The target here is a transcriptional regulator of the AlpA family from Nitrosomonas, a class of small DNA-binding proteins, and the binder is an antibody Fv, one heavy and one light variable domain. The chemical problem is a mixed surface: the binder must answer charges of both signs and also cover a nonpolar patch lying among them. Everything below, shapes and effects alike, is what a structure prediction model expects, not what anyone has measured, and real binding may differ.

Target sequence: MKFTQVLLRLNDVLSLRGLRKSQHYEDIQNGLFTHPVKIGSRASAWPEHEVAAINAARIAGMTDDEIRELVMKLEAARKVATLDDCHDCHCLRQFLPTSQMKPVQVVKEV
Starting heavy and light chains: VH: EVKLVESGGGLVKLGGSLKLSCAASGFTFSKYGMSWVRQTPEKRLELVAAIDDRGNITYYPDTVKGLFTISRDNAKNTLYLQMSRLKSEDTALYYCTRQRGGSDGSAKLEYWGQGTSVTVSS VL: DIVLTQSTSSLSASLGDRVTITCRASQDIDNYLSWYQQRPDGTVKLLIYYTDKLESGVPSRFSGSGSGTDYSLTITNLEQEDIATYFCQQNASFPAVTFGGGTKLEIK

Computed backbone of the complex, before any changes:
């Protein structure tokens, strides 16, 4: 599976989530949203598809425990540099865009 | 028992507005996402709006984006659909639905109301 | 949008029969397909989700199968209460779900 690598900065993520900054970071601390990735030495962002997937899960009415599981799968998928590791990400497909995805780019370590 | 009761439908003129309500009971309303699904006179079903449990995140298909607004009042256990600039193709039976997803990716529309009829006439 | 096609719009069968209703998707939906029953009075009930999982309270004479683009709902030992229209629904693109056109089942 190939992923699109559009990265969103905090203000865009807050707008898409309909949340204030404090709630967004509280959700991260509680495992209910993915941690940011570093883009360079002083900037953080989130992959757009992760924001979309978690938004879709909220609309679907998934429980907090189920969203924590989704978040763990989304973060694990960031580390997939090979096609073989993507085979375990079946449930992500329901919450990802249906348009053709771009090839996976290597995600910088935090 | 889960109950969803729609109201507010009726006859409305082209270009008019209408607000539908859905009263929910028998479950903790604030724990569930909700949707509006309409059935056209040709019997086709289509999702027209969805909202998360908090009321923060919404979805609209392009056909009604900017024309319909879904909202909820969790204190009143009520879901709303505000419809504006109504067209003849908006004539339909409008159902309120409760959504449930699982960690297996199995989002589903598990409970449906009886529907409220909207007729848009010239 | 993912288009779902139910090629049979109307179907007649006898009590006790087995019937199969088909649904074809315009693209692979990875088993994210549900079946709904709409009774003549307009009430809608979820029957099957994720291709073959039975919703709680649904009789075991209902079953689902399929993969990729081709899916089906099978009803065995038809009963009078099974008079309804049956819709498939994909949620592979949730929340952008779509429905098939429906198959109306009548019992002779």
């Amino acid at each position: 599976m190939k992923f699109t690598q559009v990265l969103l900065r905090l203000n865009d993520v807050l707008s898409l989530r309909g949340l204030r900054k404090s709630q967004h970071y509280e959700d991260i601390q509680n495992g209910l949203f993915t941690h940011p990735v570093k883009i360079g030495s002083r900037a953080s962002a989130w992959p757009e598809h992760e924001v979309a997937a978690i938004n879709a899960a909220r609309i679907a009415g998934m429980t907090d425990d189920e969203i924590r599981e989704l978040v763990m799968k989304l973060e694990a998928a960031r580390k997939v540099a090979t096609l073989d590791d993507c085979h375990d990400c079946h449930c992500l497909r329901q919450f990802l865009p249906t348009s053709q995805m771009k090839p996976v780019q290597v995600v910088k370590e935090v | 028992e889960v109950k969803l009761v729609e109201s507010g439908g009726g006859l409305v003129k082209l270009g008019g507005s209408l607000k539908l309500s859905c009263a929910a009971s028998g479950f903790t309303f604030s724990k569930y996402g909700m949707s509006w699904v309409r059935q056209t006179p040709e019997k086709r079903l289509e999702l027209v709006a969805a909202i998360d449990d908090r009321g923060n995140i919404t979805y609209y298909p392009d056909t009604v984006k900017g024309l319909f607004t879904i909202s909820r009042d969790n204190a009143k256990n009520t879901l709303y659909l505000q419809m504006s600039r109504l067209k003849s193709e908006d004539t339909a039976l409008y159902y309120c639905t409760r959504q449930r997803g699982g960690s297996d990716g199995s989002a589903k529309l598990e409970y449906w109301g009886q529907g409220t009829s909207v007729t848009v006439s010239s | 949008d993912i288009v779902l096609t139910q090629s049979t719009s109307s179907l007649s069968a006898s009590l006790g029969d087995r019937v199969t209703i088909t649904c074809r998707a315009s693209q692979d939906i990875d088993n994210y397909l549900s079946w709904y029953q709409q009774r003549p009075d307009g009430t809608v009930k979820l029957l099957i989700y994720y291709t073959d999982k039975l919703e709680s309270g649904v009789p075991s004479r209902f079953s689902g199968s399929g993969s990729g683009t081709d899916y089906s709902l099978t009803i065995t030992n038809l009963e009078q209460e099974d008079i309804a229209t049956y819709f498939c629904q994909q949620n592979a693109s949730f929340p952008a779900v779509t429905f098939g056109g429906g198959t109306k089942l009548e019992i002779k």

Residues are numbered sequentially along each chain. Most of the site is helical. The target's Ala56, Ile59 and Ala60 form the nonpolar patch, with Arg17, Arg58, Asp27 and Glu66 supplying charge nearby and the stretch from His90 to Phe95 along another side. In the starting model, light Phe94 and Pro95 covered the patch, as did heavy Ile57, while heavy Arg54 formed a salt bridge (a pairing of opposite charges) with target Asp27. Each mutant below was compared with the parent, the best design up to that point.

The first substitution was Phe94Thr in the third light-chain loop. Phe94 lay against the target's Ala56, Ile59, Ala60 and Phe95. The mutant was much less likely to bind, by the model, which could not settle it confidently on the target. Threonine is smaller and more polar than phenylalanine, so it probably covered this nonpolar patch poorly. The parent was kept.

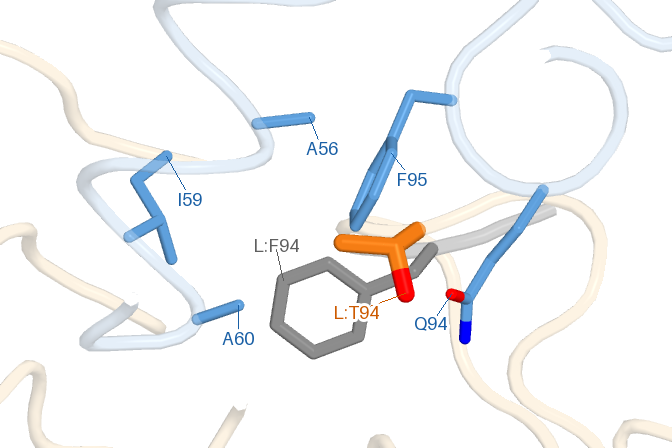
Light Phe94Thr, drawn on the parent's pose with the old side chain gray, the new one orange and target residues Ala56, Ile59, Ala60, Gln94 and Phe95 blue. These views use one predicted model apiece and draw its polar contacts as dashes; only those that persist from model to model count as bonds in the text.

The next mutant carried Gly105His in the third heavy-chain loop. Gly105 has no side chain; its backbone hydrogen-bonded to target Gln94. The substitution was predicted to impair binding severely, and no reliable placement emerged. The likely reason is size: histidine put a bulky ring where there had been none. The parent stayed as it was.

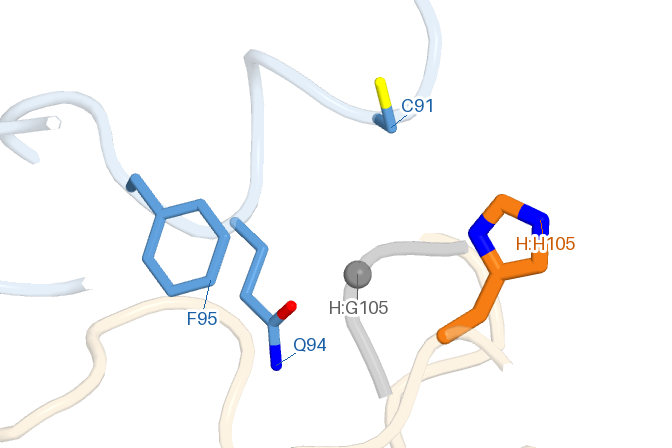
Heavy Gly105His, drawn on the parent's pose, with target residues Cys91, Gln94 and Phe95.

Ala107Phe changed the same heavy-chain loop. The small Ala107 had only grazed the target's Ala60 and Gln94. This mutant was predicted to improve binding, and it became the new parent. Phe107 now rested against Ala60, although heavy Gln99 and light Pro95 both lost their packing on target Ile59. A large aromatic side chain probably covered more nonpolar surface than alanine could, enough to outweigh those losses.

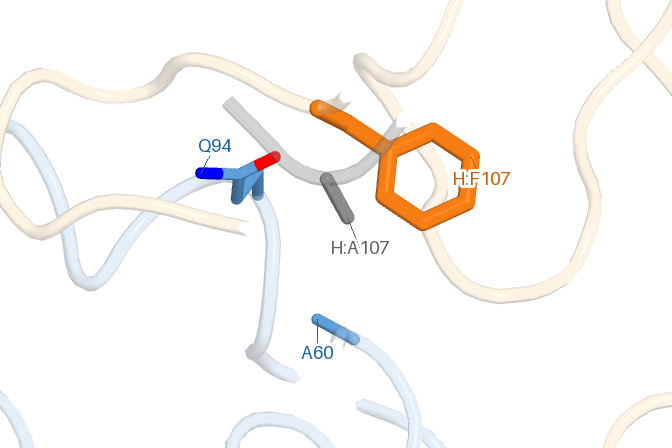
Heavy Ala107Phe beside target residues Ala60 and Gln94.

With Phe107 in place, Tyr59Arg was tried in the second heavy-chain loop. Tyr59 made only slight contact with the target's Ile59 and Gln100. The modelled interaction became far weaker, with no dependable pose. Arginine exchanged an aromatic ring for a positive charge, which may suit the neighborhood of Ile59 badly, but contacts this slight do not explain so large an effect. The substitution was dropped.

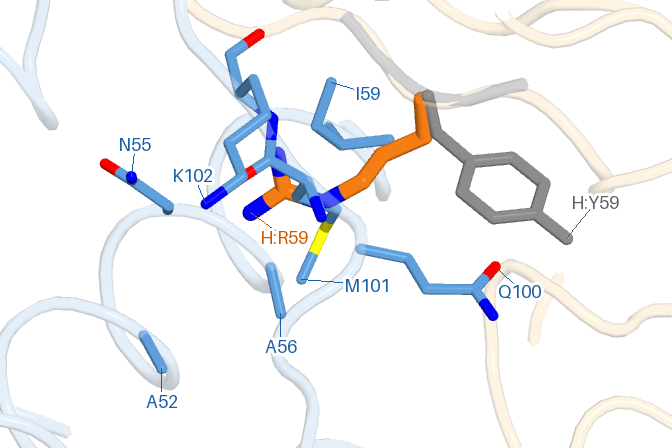
Heavy Tyr59Arg, drawn on the parent's pose, near target residues Asn55, Ile59, Gln100 and Lys102.

Gly105Ala returned to a position already seen, this time with the smallest possible addition, a single methyl group. In the current parent Gly105 lightly touched target Cys91 and Gln94. The mutant was less likely to bind, by the model, though the drop was smaller than with histidine. Ala105 did gain packing on Cys91, so contact alone was no benefit; even a small side chain was perhaps too much here. The parent was unchanged.

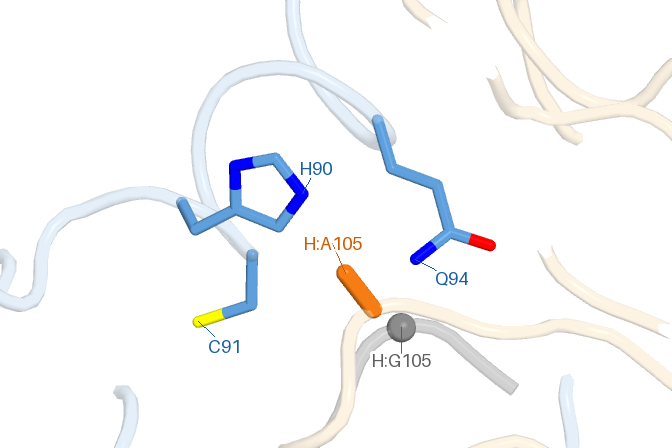
Heavy Gly105Ala with target residues His90, Cys91 and Gln94.

Tyr32Lys altered the first light-chain loop. The side chain of Tyr32 hydrogen-bonded to the backbone of target His90, and its ring lay on Gln94. Binding was predicted to be much worse, and the model found no trustworthy arrangement. Lysine replaced an aromatic ring with a positive charge, probably unwelcome near the target's Arg93. Tyr32 was retained.

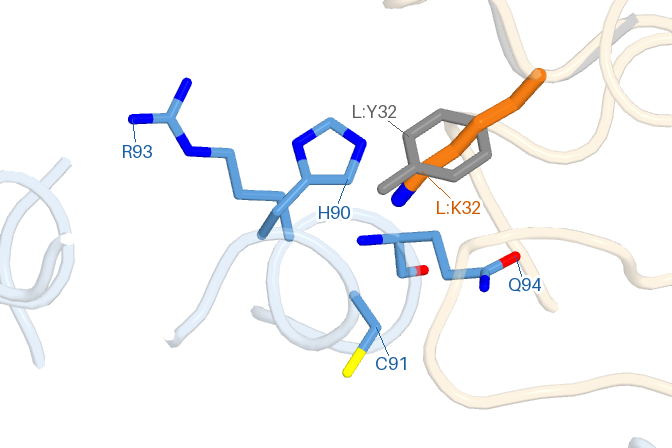
Light Tyr32Lys, drawn on the parent's pose, with target residues His90, Cys91, Arg93 and Gln94.

In the second heavy-chain loop, Ile51Pro replaced a residue that brushed against target Ile59. The modelled interaction weakened greatly, and the complex could not be placed with confidence. So slight a contact cannot account for this; proline restricts the backbone, and a disturbed loop shape is a plausible cause. The parent remained.

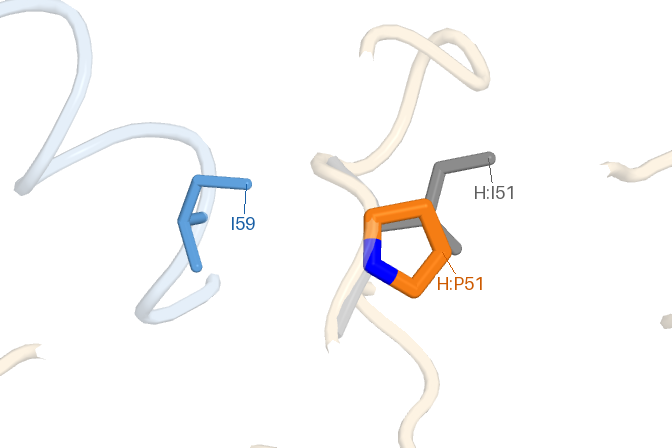
Heavy Ile51Pro, drawn on the parent's pose, next to target residue Ile59.

Ser93Glu was made in the third light-chain loop, where Ser93 had a marginal contact with target Gln94. The substitution was predicted to impair binding strongly, again without a confident pose. Glutamate is larger than serine and brings a negative charge, either of which might have been poorly tolerated, though the contacts do not settle the matter. Ser93 was kept.

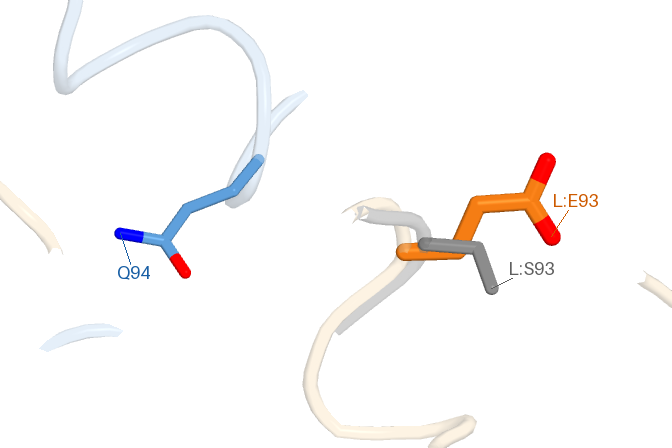
Light Ser93Glu, drawn on the parent's pose, near target residue Gln94.

Asp52Gly removed a whole side chain from the second heavy-chain loop. Asp52 packed on the target's Arg58 and Ile59 and formed a salt bridge with Arg58. The mutant was more likely to bind, by the model, and was carried forward as the new parent. Gly52 hardly touched Arg58 or Ile59, while the side chain of heavy Asn56 gained a hydrogen bond to the backbone of target Arg17. That new bond may have helped, but the contacts do not clearly explain why losing a salt bridge was favorable.

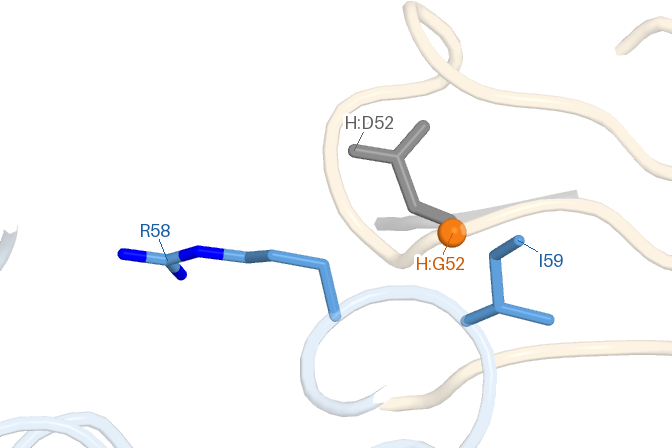
Heavy Asp52Gly with target residues Arg58 and Ile59.

Light position 94 was then revisited with Phe94Trp, exchanging one aromatic residue for a larger one. Phe94 still packed on Ala56, Ile59, Ala60 and Phe95 of the target. Predicted binding was essentially unchanged. Trp94 packed on Ala56 and Ala60, its backbone bonded to that of target Gln94 and Leu96, and the second heavy-chain loop picked up contacts with target Lys102, Pro103 and Val104. Both residues are aromatic and nonpolar, which probably explains why either was accepted. With no gain, the parent kept Phe94.

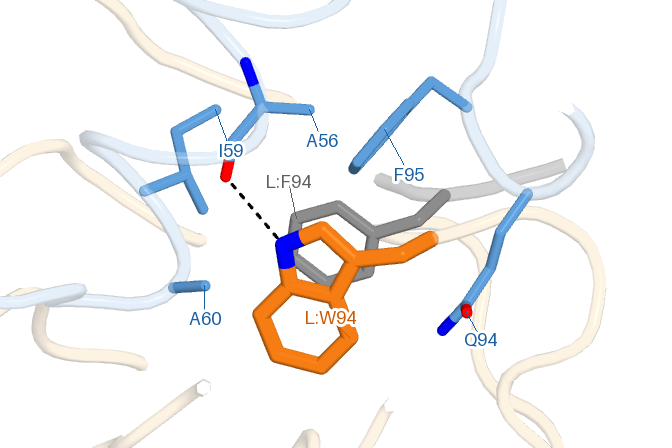
Light Phe94Trp with target residues Ala56, Ile59, Ala60, Gln94 and Phe95.

Arg100Trp tested a charged residue in the third heavy-chain loop, where Arg100 formed a salt bridge with target Glu66. The mutant was much less likely to bind, by the model, and had no well-defined pose. Tryptophan is large but uncharged, so it could not pair with Glu66, and that loss is the probable cause. Arg100 stayed.

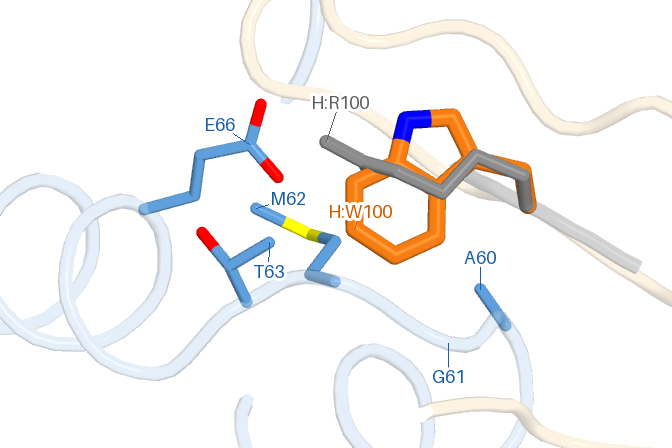
Heavy Arg100Trp, drawn on the parent's pose, with target residues Ala60, Gly61, Met62, Thr63 and Glu66.

Tyr32Val brought a small nonpolar residue to the light-chain position where lysine had been tried. Tyr32 was still bonded to the backbone of His90 and packed on Gln94. The model saw no real difference in binding. Val32 only skimmed Gln94, so the tyrosine's contacts appeared dispensable, and the trouble with lysine was more likely its charge. The parent went on unaltered.

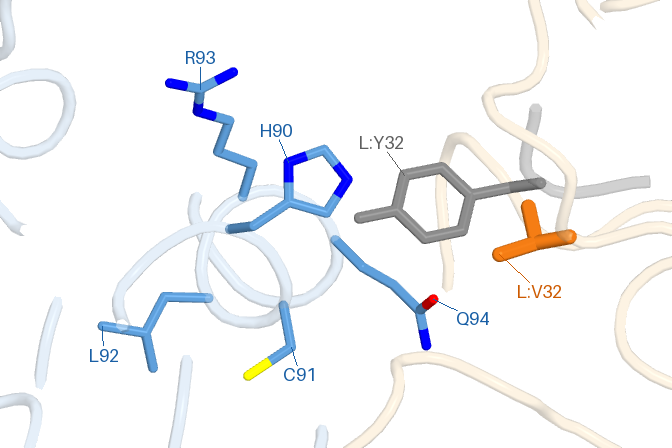
Light Tyr32Val with target residues His90, Cys91, Arg93 and Gln94.

Arg100Asn put a shorter, polar but neutral side chain opposite target Glu66, in place of the arginine that paired with it. The modelled interaction was far weaker, and no firm pose was found. Like tryptophan, asparagine lacks the positive charge, and polarity alone was apparently no substitute. The parent kept its arginine.

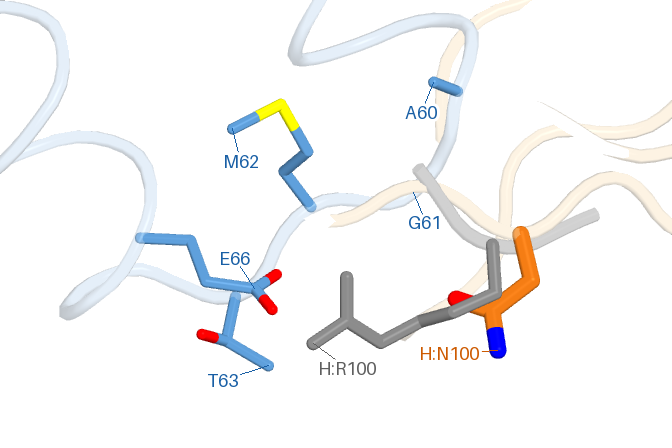
Heavy Arg100Asn with target residues Ala60, Gly61, Met62, Thr63 and Glu66.

Gly101Tyr added a large aromatic side chain to the same loop, at a glycine whose backbone hydrogen-bonded to the backbone of target Ala60. Binding was predicted to be worse. The backbone bond survived, and Tyr101 packed on Ala60, Met62 and Phe95, so the listed contacts do not explain the decline; the bulk of the ring may have carried a cost they do not show. Gly101 was retained.

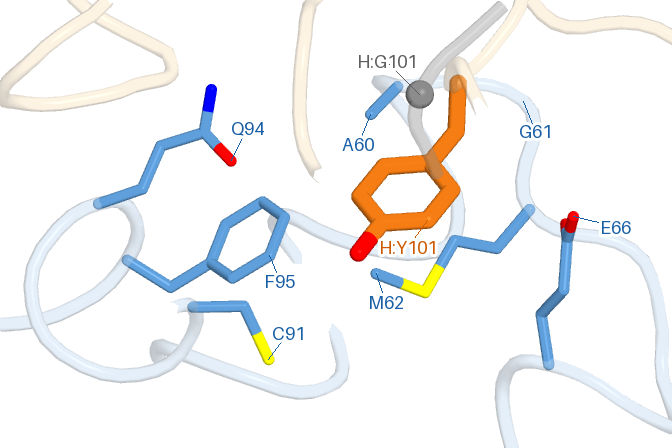
Heavy Gly101Tyr with target residues Ala60, Met62, Gln94 and Phe95.

Ser93Leu placed a nonpolar side chain at the light-chain position where glutamate had been tried. In the current parent Ser93 had no steady contact with the target. Predicted binding stayed level. Leu93 made only a faint contact with Gln94, which suggests that an uncharged residue is tolerated here and that glutamate's charge, more than its size, was the difficulty. Ser93 remained.

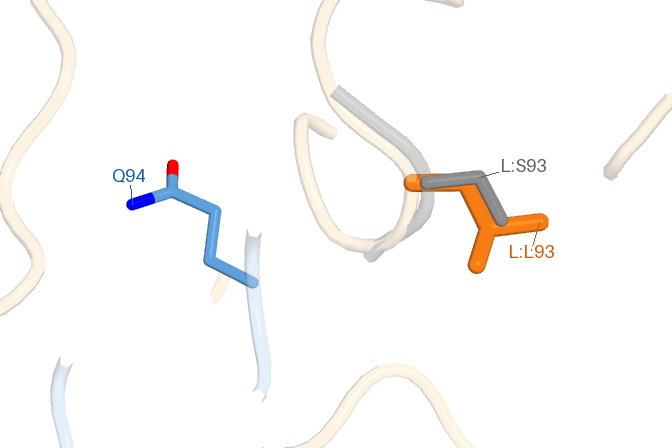
Light Ser93Leu near target residue Gln94.

The best design overall was therefore the parent carrying heavy Ala107Phe and Asp52Gly, predicted to bind far better than the starting antibody, with moderate confidence in its modelled interface.

Final heavy and light chains: VH: EVKLVESGGGLVKLGGSLKLSCAASGFTFSKYGMSWVRQTPEKRLELVAAIGDRGNITYYPDTVKGLFTISRDNAKNTLYLQMSRLKSEDTALYYCTRQRGGSDGSFKLEYWGQGTSVTVSS VL: DIVLTQSTSSLSASLGDRVTITCRASQDIDNYLSWYQQRPDGTVKLLIYYTDKLESGVPSRFSGSGSGTDYSLTITNLEQEDIATYFCQQNASFPAVTFGGGTKLEIK

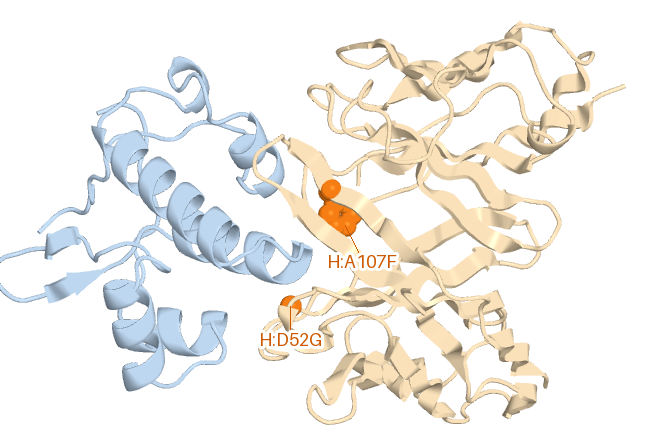
The whole final complex, with the target pale blue, the binder pale orange and the side chains that differ from the start shown as orange spheres.

For this target, the predictions favor a binder that meets the nonpolar patch with aromatic side chains and the charges with selected partners. At light position 94, phenylalanine or tryptophan suited the target's Ala56 and Ala60, whereas threonine did not. At heavy position 107, phenylalanine on Ala60 was preferred to alanine. Heavy position 100 appears to need a positive charge for target Glu66, since neither a large aromatic nor a small polar residue replaced arginine.

The third heavy-chain loop also seems to need its glycines. Position 105 tolerated neither histidine nor alanine, and position 101 was worse with tyrosine, even where new contacts formed. More contact is not always better.

Charge had to be placed with care. Glycine was favored over aspartate at heavy position 52, despite the lost salt bridge; in the final model the neighboring Asp53 pairs with target Arg58, and Arg54 with Asp27, though neither residue was varied. At light position 32, tyrosine and valine were equivalent but lysine was not, and at light position 93, serine and leucine were equivalent but glutamate was not. The predictions also advise against arginine at heavy position 59 and proline at heavy position 51, with the reasons less certain.